# A nanobody at the surface of Hemolysin A

The target is Hemolysin A: MSKKERLDKLLVEKGLVKSRERAKALIMAGKVLVNGQVVDKAGASVLPDAVIEIKGDDIPYVSRGGLKLETAIKEFELKVEGFTCLDIGASTGGFTDCLLQHGAKKVYAVDVGKGQLDWKLRNDPRVISIEQFNARYLTEKEIPEKVDLIVIDVSFISLTKILPVVKQFLKSEGKIVALIKPQFELTKKEVDRGKGVIRNSELHKKAIEKILNFSREIGLYPENLTLSKPRGPKGNKEFLVLLSQIMEDDKVKEEDILGVVSKED

The starting nanobody, numbered sequentially rather than by an antibody scheme: QGQLVESGGGLVQPGGSLRLSCADAGSGSSNYHKAWYRQAPGKERELVARITVLGIPFYADFVKGRFTISRDNAKSTLYLQMNSLKPEDTAMYYCARIRGGATPEVAYWGQGTRVTVSA

A model of the two together, with the target as the first chain:
Amino acid sequence: MSKKERLDKLLVEKGLVKSRERAKALIMAGKVLVNGQVVDKAGASVLPDAVIEIKGDDIPYVSRGGLKLETAIKEFELKVEGFTCLDIGASTGGFTDCLLQHGAKKVYAVDVGKGQLDWKLRNDPRVISIEQFNARYLTEKEIPEKVDLIVIDVSFISLTKILPVVKQFLKSEGKIVALIKPQFELTKKEVDRGKGVIRNSELHKKAIEKILNFSREIGLYPENLTLSKPRGPKGNKEFLVLLSQIMEDDKVKEEDILGVVSKED
Amino acid sequence: QGQLVESGGGLVQPGGSLRLSCADAGSGSSNYHKAWYRQAPGKERELVARITVLGIPFYADFVKGRFTISRDNAKSTLYLQMNSLKPEDTAMYYCARIRGGATPEVAYWGQGTRVTVSA
């Protein structure tokens, strides 16, 4: 007859976590399922053959934001292996995680919040976390080198406030992947009409054109554009743009914008 | 979550080909990165190839273009096409679900399928 064992000990024995202290933290956070049921007492006794799952294991990145960047990597055919990257709006770290899983050697993760970055990412030696920092004020003090790739996922601020600042950290051949969020690029009146959800394709086009035109004005040239998947938290369509410092890489035309805003996800 | 089932292993001569399959019909299958690992006798288990949720492949250096990983989410199946097989490829091959984080972690292992490459 199999004897029950402490859940925290069993998690380590099964190789699901690296230490009992980490196991206890996950259990008490309600992230551990035993035979489909949440068990939140670290000393709970369970059978060794129980089916044990860690809640959140159904996503490939620490947050769904990582899927948005993977969409860009796939659609833009980006190579990230060996890159030093700058992640603007890191939050929980979905973009940072995606970069690391795709072979980035170093990621500067910048966020205005405190303690938002996932524990695993915070403790990764390839990740330099810059917390409680508004990206609009970045200087060489925070980012002491130029980078190969900048990825931007910000909320409640226009990309027009971010792009000029982060461009200074980009290598000549480096590129920017930015998430265009129409709800943060349009006027308050336009956004309030849909209670923060933009459903009109003409408004999507307007938001995209604003960012593409601004980018060109500051020497960032739209090389590619695609629909972001998944949608934002409220169901907003969001769009990914690839920007280059090379004028000849400017390839996004009005017909590309029209095609992207008419897509269903 | 012991529902990863590998097949397609066997005995093959050097230079030959095999196609491994992994049936992974368990809940949430399409939301995982997936991988093939192998373990030769007396050696540690090592990554062979990984494929992301959206189908971007990664290969260990020893693969050198000989193997191709692919996935078919509609059939909940992971594949490893192995060409130009060498005696050094002799191992037990395992399918795995991989979850996120800075260091890839295997969430679930299959039972394995044996590949033997000998004259």

All structures and binding effects here are computed, and only experiments could confirm them.

## Around the target's Pro60 and Glu70

If V53P and L54S, both in CDR2, are the only changes to the starting nanobody, does binding stay the same? No, it is predicted to fall. Binder Val53 rests against target Pro60, while binder Leu54 lies on the target's helical Glu70 and Thr71 and hydrogen bonds through its backbone to Glu70 and Lys74.

The variant has no reliable modelled placement. Proline may distort the loop and serine offers less nonpolar surface, but their effects cannot be separated. The start remains the parent sequence, the best design so far.

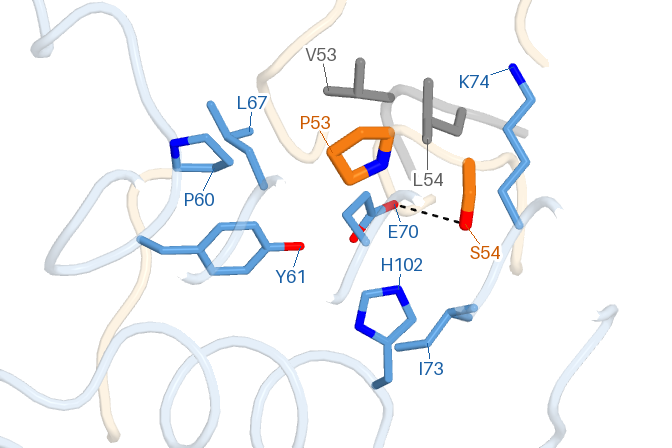
V53P and L54S near target Pro60, Glu70 and Lys74, with old side chains gray, new ones orange and target residues blue. Each close-up shows one of several predicted models, with close polar atoms joined by dashes; a bond that most other predictions lack is treated as absent in the text.

If H33Y goes into CDR1, is the complex more or less stable? Less stable, by prediction. Binder His33 sits against the target loop at Pro60 and Tyr61 and hydrogen bonds to target Gln101. The tyrosine's contacts are uncertain, but its longer side chain may not fit where the compact, polar histidine does.

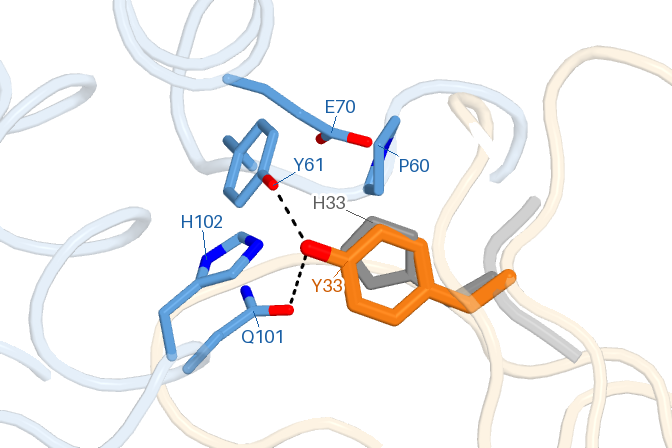
H33Y beside target Pro60, Tyr61 and Gln101.

Does L54F in CDR2 loosen the binder's hold? Yes, the computed hold is weaker. The variant cannot be placed with confidence, so the reason is an inference: a rigid aromatic ring may sit less comfortably than leucine on target Glu70 and Thr71, disturbing the nearby backbone hydrogen bonds.

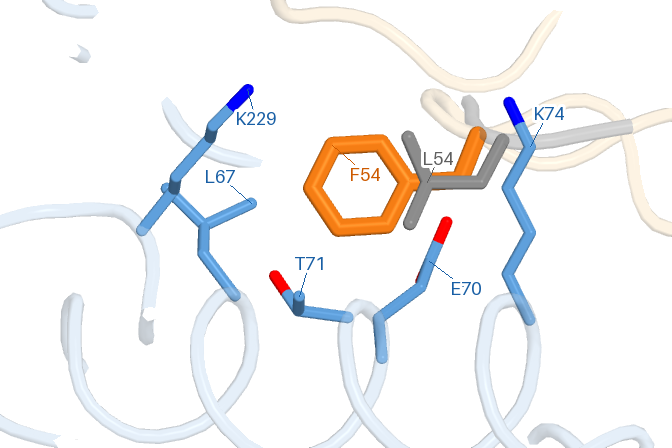
L54F with target Leu67, Glu70, Thr71 and Lys74.

## CDR3 and its partners

How does binding shift, if at all, with R99Y and G100D in CDR3? The prediction shifts downward. Binder Arg99 forms a salt bridge with target Asp57, and binder Gly100 just grazes target Ile59, Pro60, Tyr61 and Gln101.

No dependable structure emerges for the variant. Removing a positive charge and adding a negative one plausibly suits this acidic region poorly, though neither swap is tested alone.

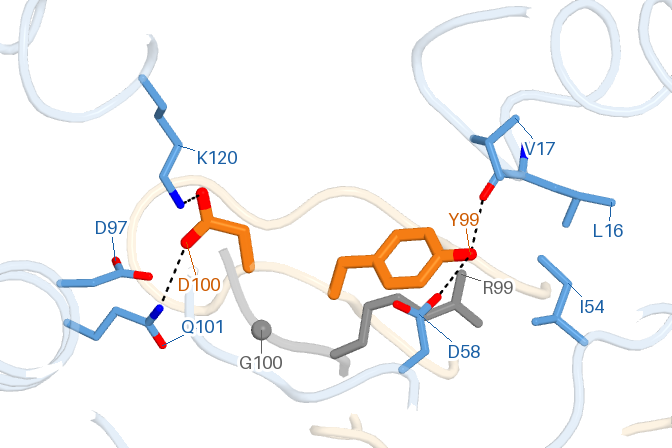
R99Y and G100D among target residues including Asp58, Asp97 and Gln101.

L54I in CDR2 with G101Y in CDR3: keep or toss? Toss, since predicted binding worsens. In the parent sequence, Leu54 lies along the target helix and the backbone of Gly101 hydrogen bonds to target Asp97. The new contacts are unresolved. Isoleucine branches closer to the backbone than leucine, and tyrosine is much bulkier than glycine, so either could upset the fit.

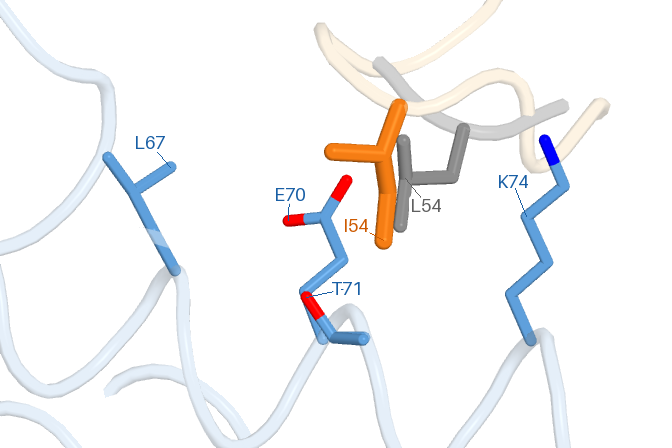
L54I with target Leu67, Glu70, Thr71 and Lys74.

With P104L in CDR3 as the only difference, does binding remain the same? No, it is expected to increase. Binder Pro104 makes no lasting contact with the target, whereas leucine reaches target Gln101 and settles against it. Even a polar residue like glutamine has carbon atoms that a nonpolar neighbor can cover, which may explain the gain. P104L joins the parent sequence.

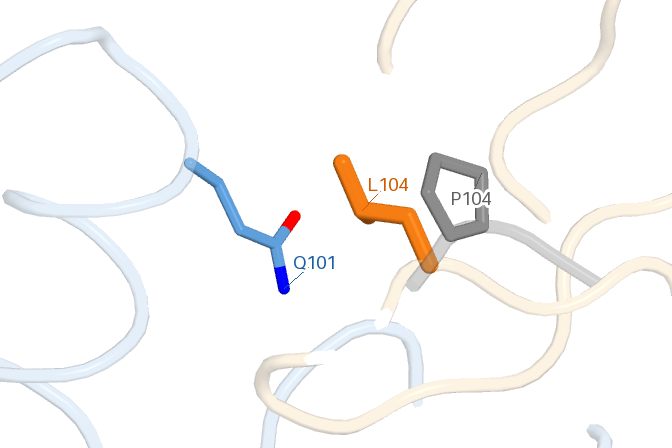
P104L next to target Gln101.

## The target helices bearing Gln101 and Glu70

Does H33W in CDR1 make the complex more or less stable? Far less stable, according to the prediction. Histidine's contacts with target Pro60, Tyr61 and Gln101 give way to an arrangement too uncertain to read. Both tyrosine and tryptophan fare worse here, suggesting that the site has little room for a larger ring or depends on histidine's hydrogen bond geometry.

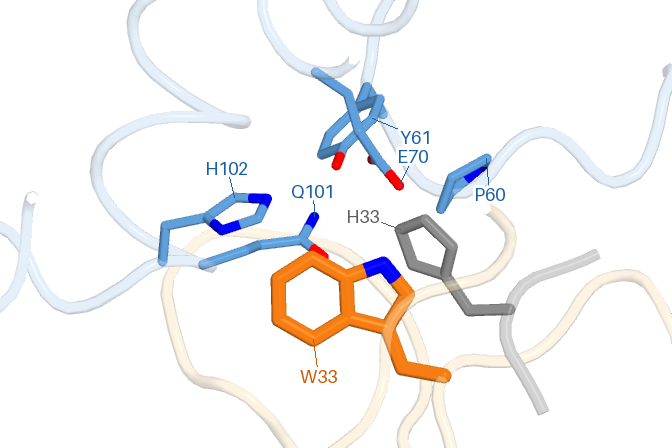
H33W beside target Pro60, Tyr61 and Gln101.

Does R50S in CDR2 reduce the binder's grip? Yes, the predicted grip is much weaker. Binder Arg50 hydrogen bonds to the backbone of target Gln101. Serine is probably too short to span that distance, although there is no trustworthy model of the variant to show it.

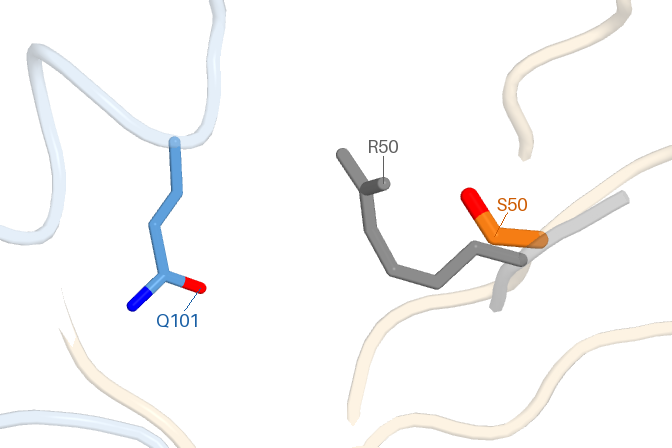
R50S with target Gln101.

Which way, if any, does binding move with T52A in CDR2? It moves upward in the prediction. Binder Thr52 touches target Glu70 and hydrogen bonds to it, while alanine only brushes target Glu70 and His102.

Other contacts change too. Binder Val53 gains contact with target Leu67 and a hydrogen bond from its backbone to target Glu70, and binder Gly101 bonds backbone to backbone with target Ile59. Binder Phe58 loses its contact with target His102. The smaller side chain may let the loops settle in a way that outweighs the losses. T52A is carried forward.

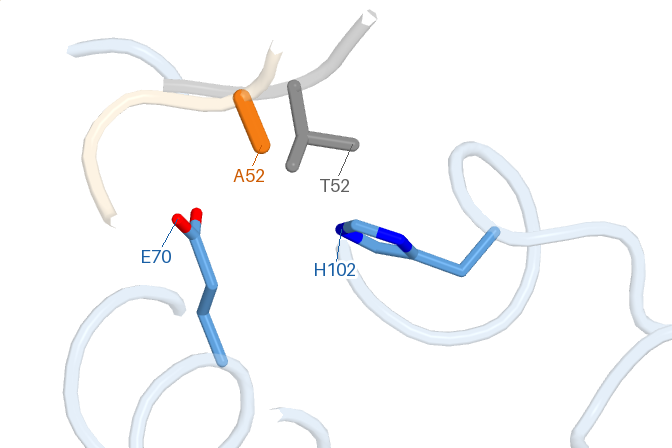
T52A near target Glu70 and His102.

Keep or toss L54M in CDR2 together with A102S in CDR3? Toss, because computed binding drops sharply. The pair replaces the leucine on the target helix and an alanine that nestles against target Lys120 and Leu121. Where the variant sits is unclear. Methionine's flexibility, serine's polarity or both could be responsible.

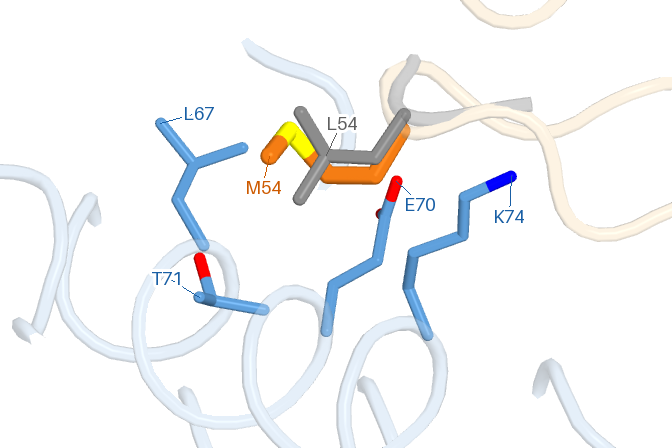
L54M with target Leu67, Glu70, Thr71 and Lys74.

## CDR1 and the target's acidic stretch

If S27R and G28N in CDR1 are the only changes to the parent sequence, is binding unchanged? No, it is predicted to rise. Binder Ser27 and Gly28 scarcely reach target Glu53 and Asp58, respectively. Now Arg27 lies against Glu53 and forms a salt bridge, while Asn28 meets Asp58 with a hydrogen bond.

A positive charge and a hydrogen bond donor are natural partners for these carboxylates, though each swap's share of the gain is unknown. Both enter the parent sequence.

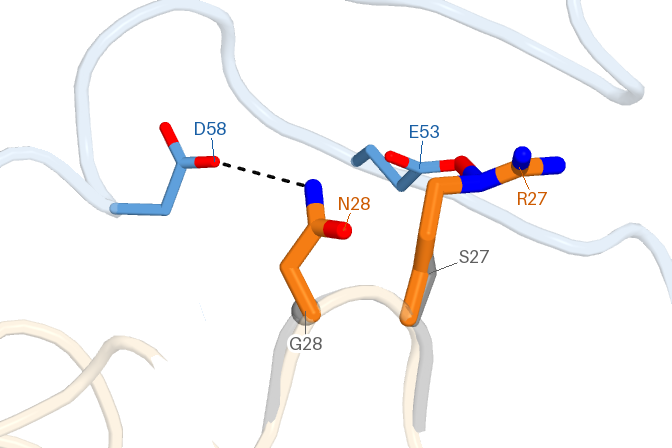
S27R and G28N with target Glu53 and Asp58, the old binder overlaid on the new pose.

Is the complex more or less stable with N31R in CDR1? Less stable, as modelled. Binder Asn31 rests on target Asp58, and arginine keeps that contact while adding a salt bridge. The contacts do not explain the decline, a reminder that an extra salt bridge need not improve a design.

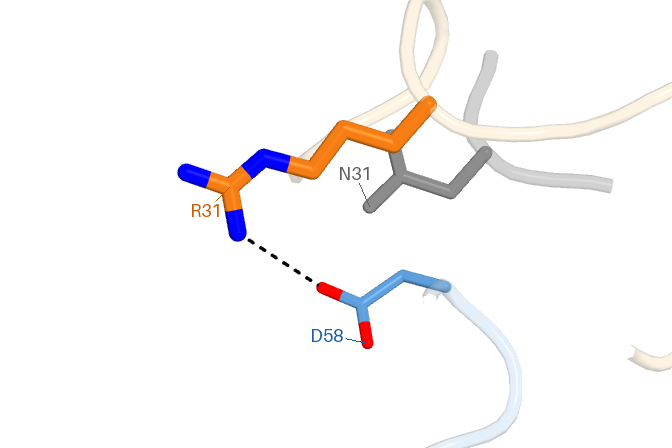
N31R beside target Asp58.

## CDR2 beside the target's Ile73 and His102

Does I56M in CDR2 weaken the hold on the target? Yes, the expected hold is reduced. Binder Ile56 fits against target Glu70, Ile73, Lys74 and His102. Methionine keeps the other contacts but loses Glu70, so isoleucine's branched shape may fill this spot better than a flexible, unbranched chain.

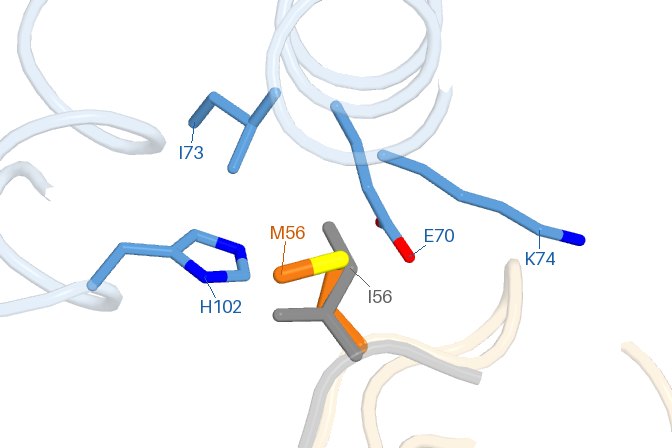
I56M among target Glu70, Ile73, Lys74 and His102.

## Around the target's Asp57

Does binding shift with Y32F in CDR1? Not appreciably, in the prediction. Binder Tyr32 lies against target Asp57 and Asp58, while phenylalanine touches only Asp58. Binder Val53 also loses contact with target Leu67, as does binder Tyr108 with target Leu16. These losses carry no clear cost, and the hydroxyl appears dispensable. With nothing gained, the parent sequence keeps Tyr32.

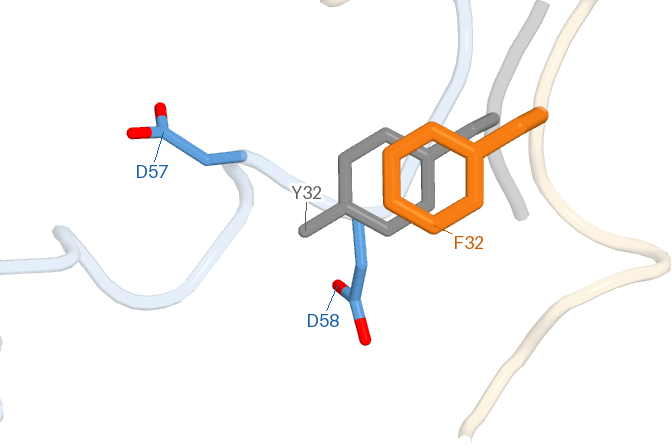
Y32F beside target Asp57 and Asp58.

Y108G in CDR3: keep or toss? Toss, as predicted binding is far worse. Binder Tyr108 leans on target Leu16 and hydrogen bonds to target Asp57, whereas glycine hardly reaches Leu16.

The losses spread. Binder Arg27 no longer rests on target Glu53, binder Tyr32 leaves target Asp57, and binder Arg99 loses its salt bridge to that aspartate. The tyrosine may therefore brace this whole side of the interface.

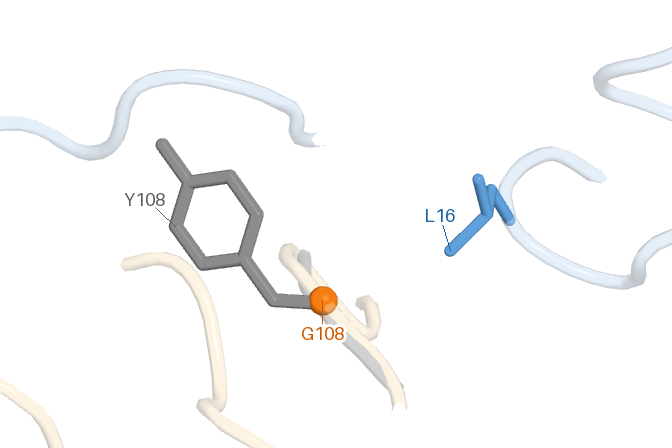
Y108G near target Leu16, the old binder overlaid on the new pose.

## The whole interface

The best design of the series carries S27R, G28N, T52A and P104L: QGQLVESGGGLVQPGGSLRLSCADAGRNSSNYHKAWYRQAPGKERELVARIAVLGIPFYADFVKGRFTISRDNAKSTLYLQMNSLKPEDTAMYYCARIRGGATLEVAYWGQGTRVTVSA

It is predicted to bind far better than the start, and its modelled interface is moderately confident.

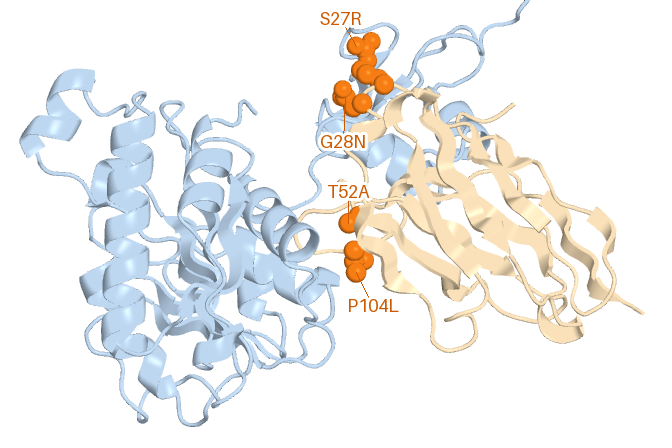
The whole final complex, with the target pale blue, the binder pale orange and side chains that differ from the start as orange spheres.

Along the target's acidic Glu53, Asp57 and Asp58, the predictions favor well-placed positive charges and hydrogen bond donors: binder Arg27, Asn28, Arg99 and Tyr108, whose ring also meets target Leu16. More charge is not always better, since binder position 31 prefers asparagine to arginine. Position 32 accepts tyrosine or phenylalanine.

Against the target helix bearing Glu70, they favor branched nonpolar side chains at binder Val53, Leu54 and Ile56, with the loop's backbone supplying hydrogen bonds and a small alanine at position 52. Near target Gln101, they favor binder His33 and Leu104. Binder Arg50 is also preferred to serine, although its hydrogen bond is not among the final modelled contacts.

The predictions argue against larger rings at binder positions 33 and 54, methionine at 56, and cutting back Arg50 or Tyr108. They also lean toward keeping the binder's small Gly100, Gly101 and Ala102, though for these, as for Val53 and Arg99, the evidence comes only from paired swaps.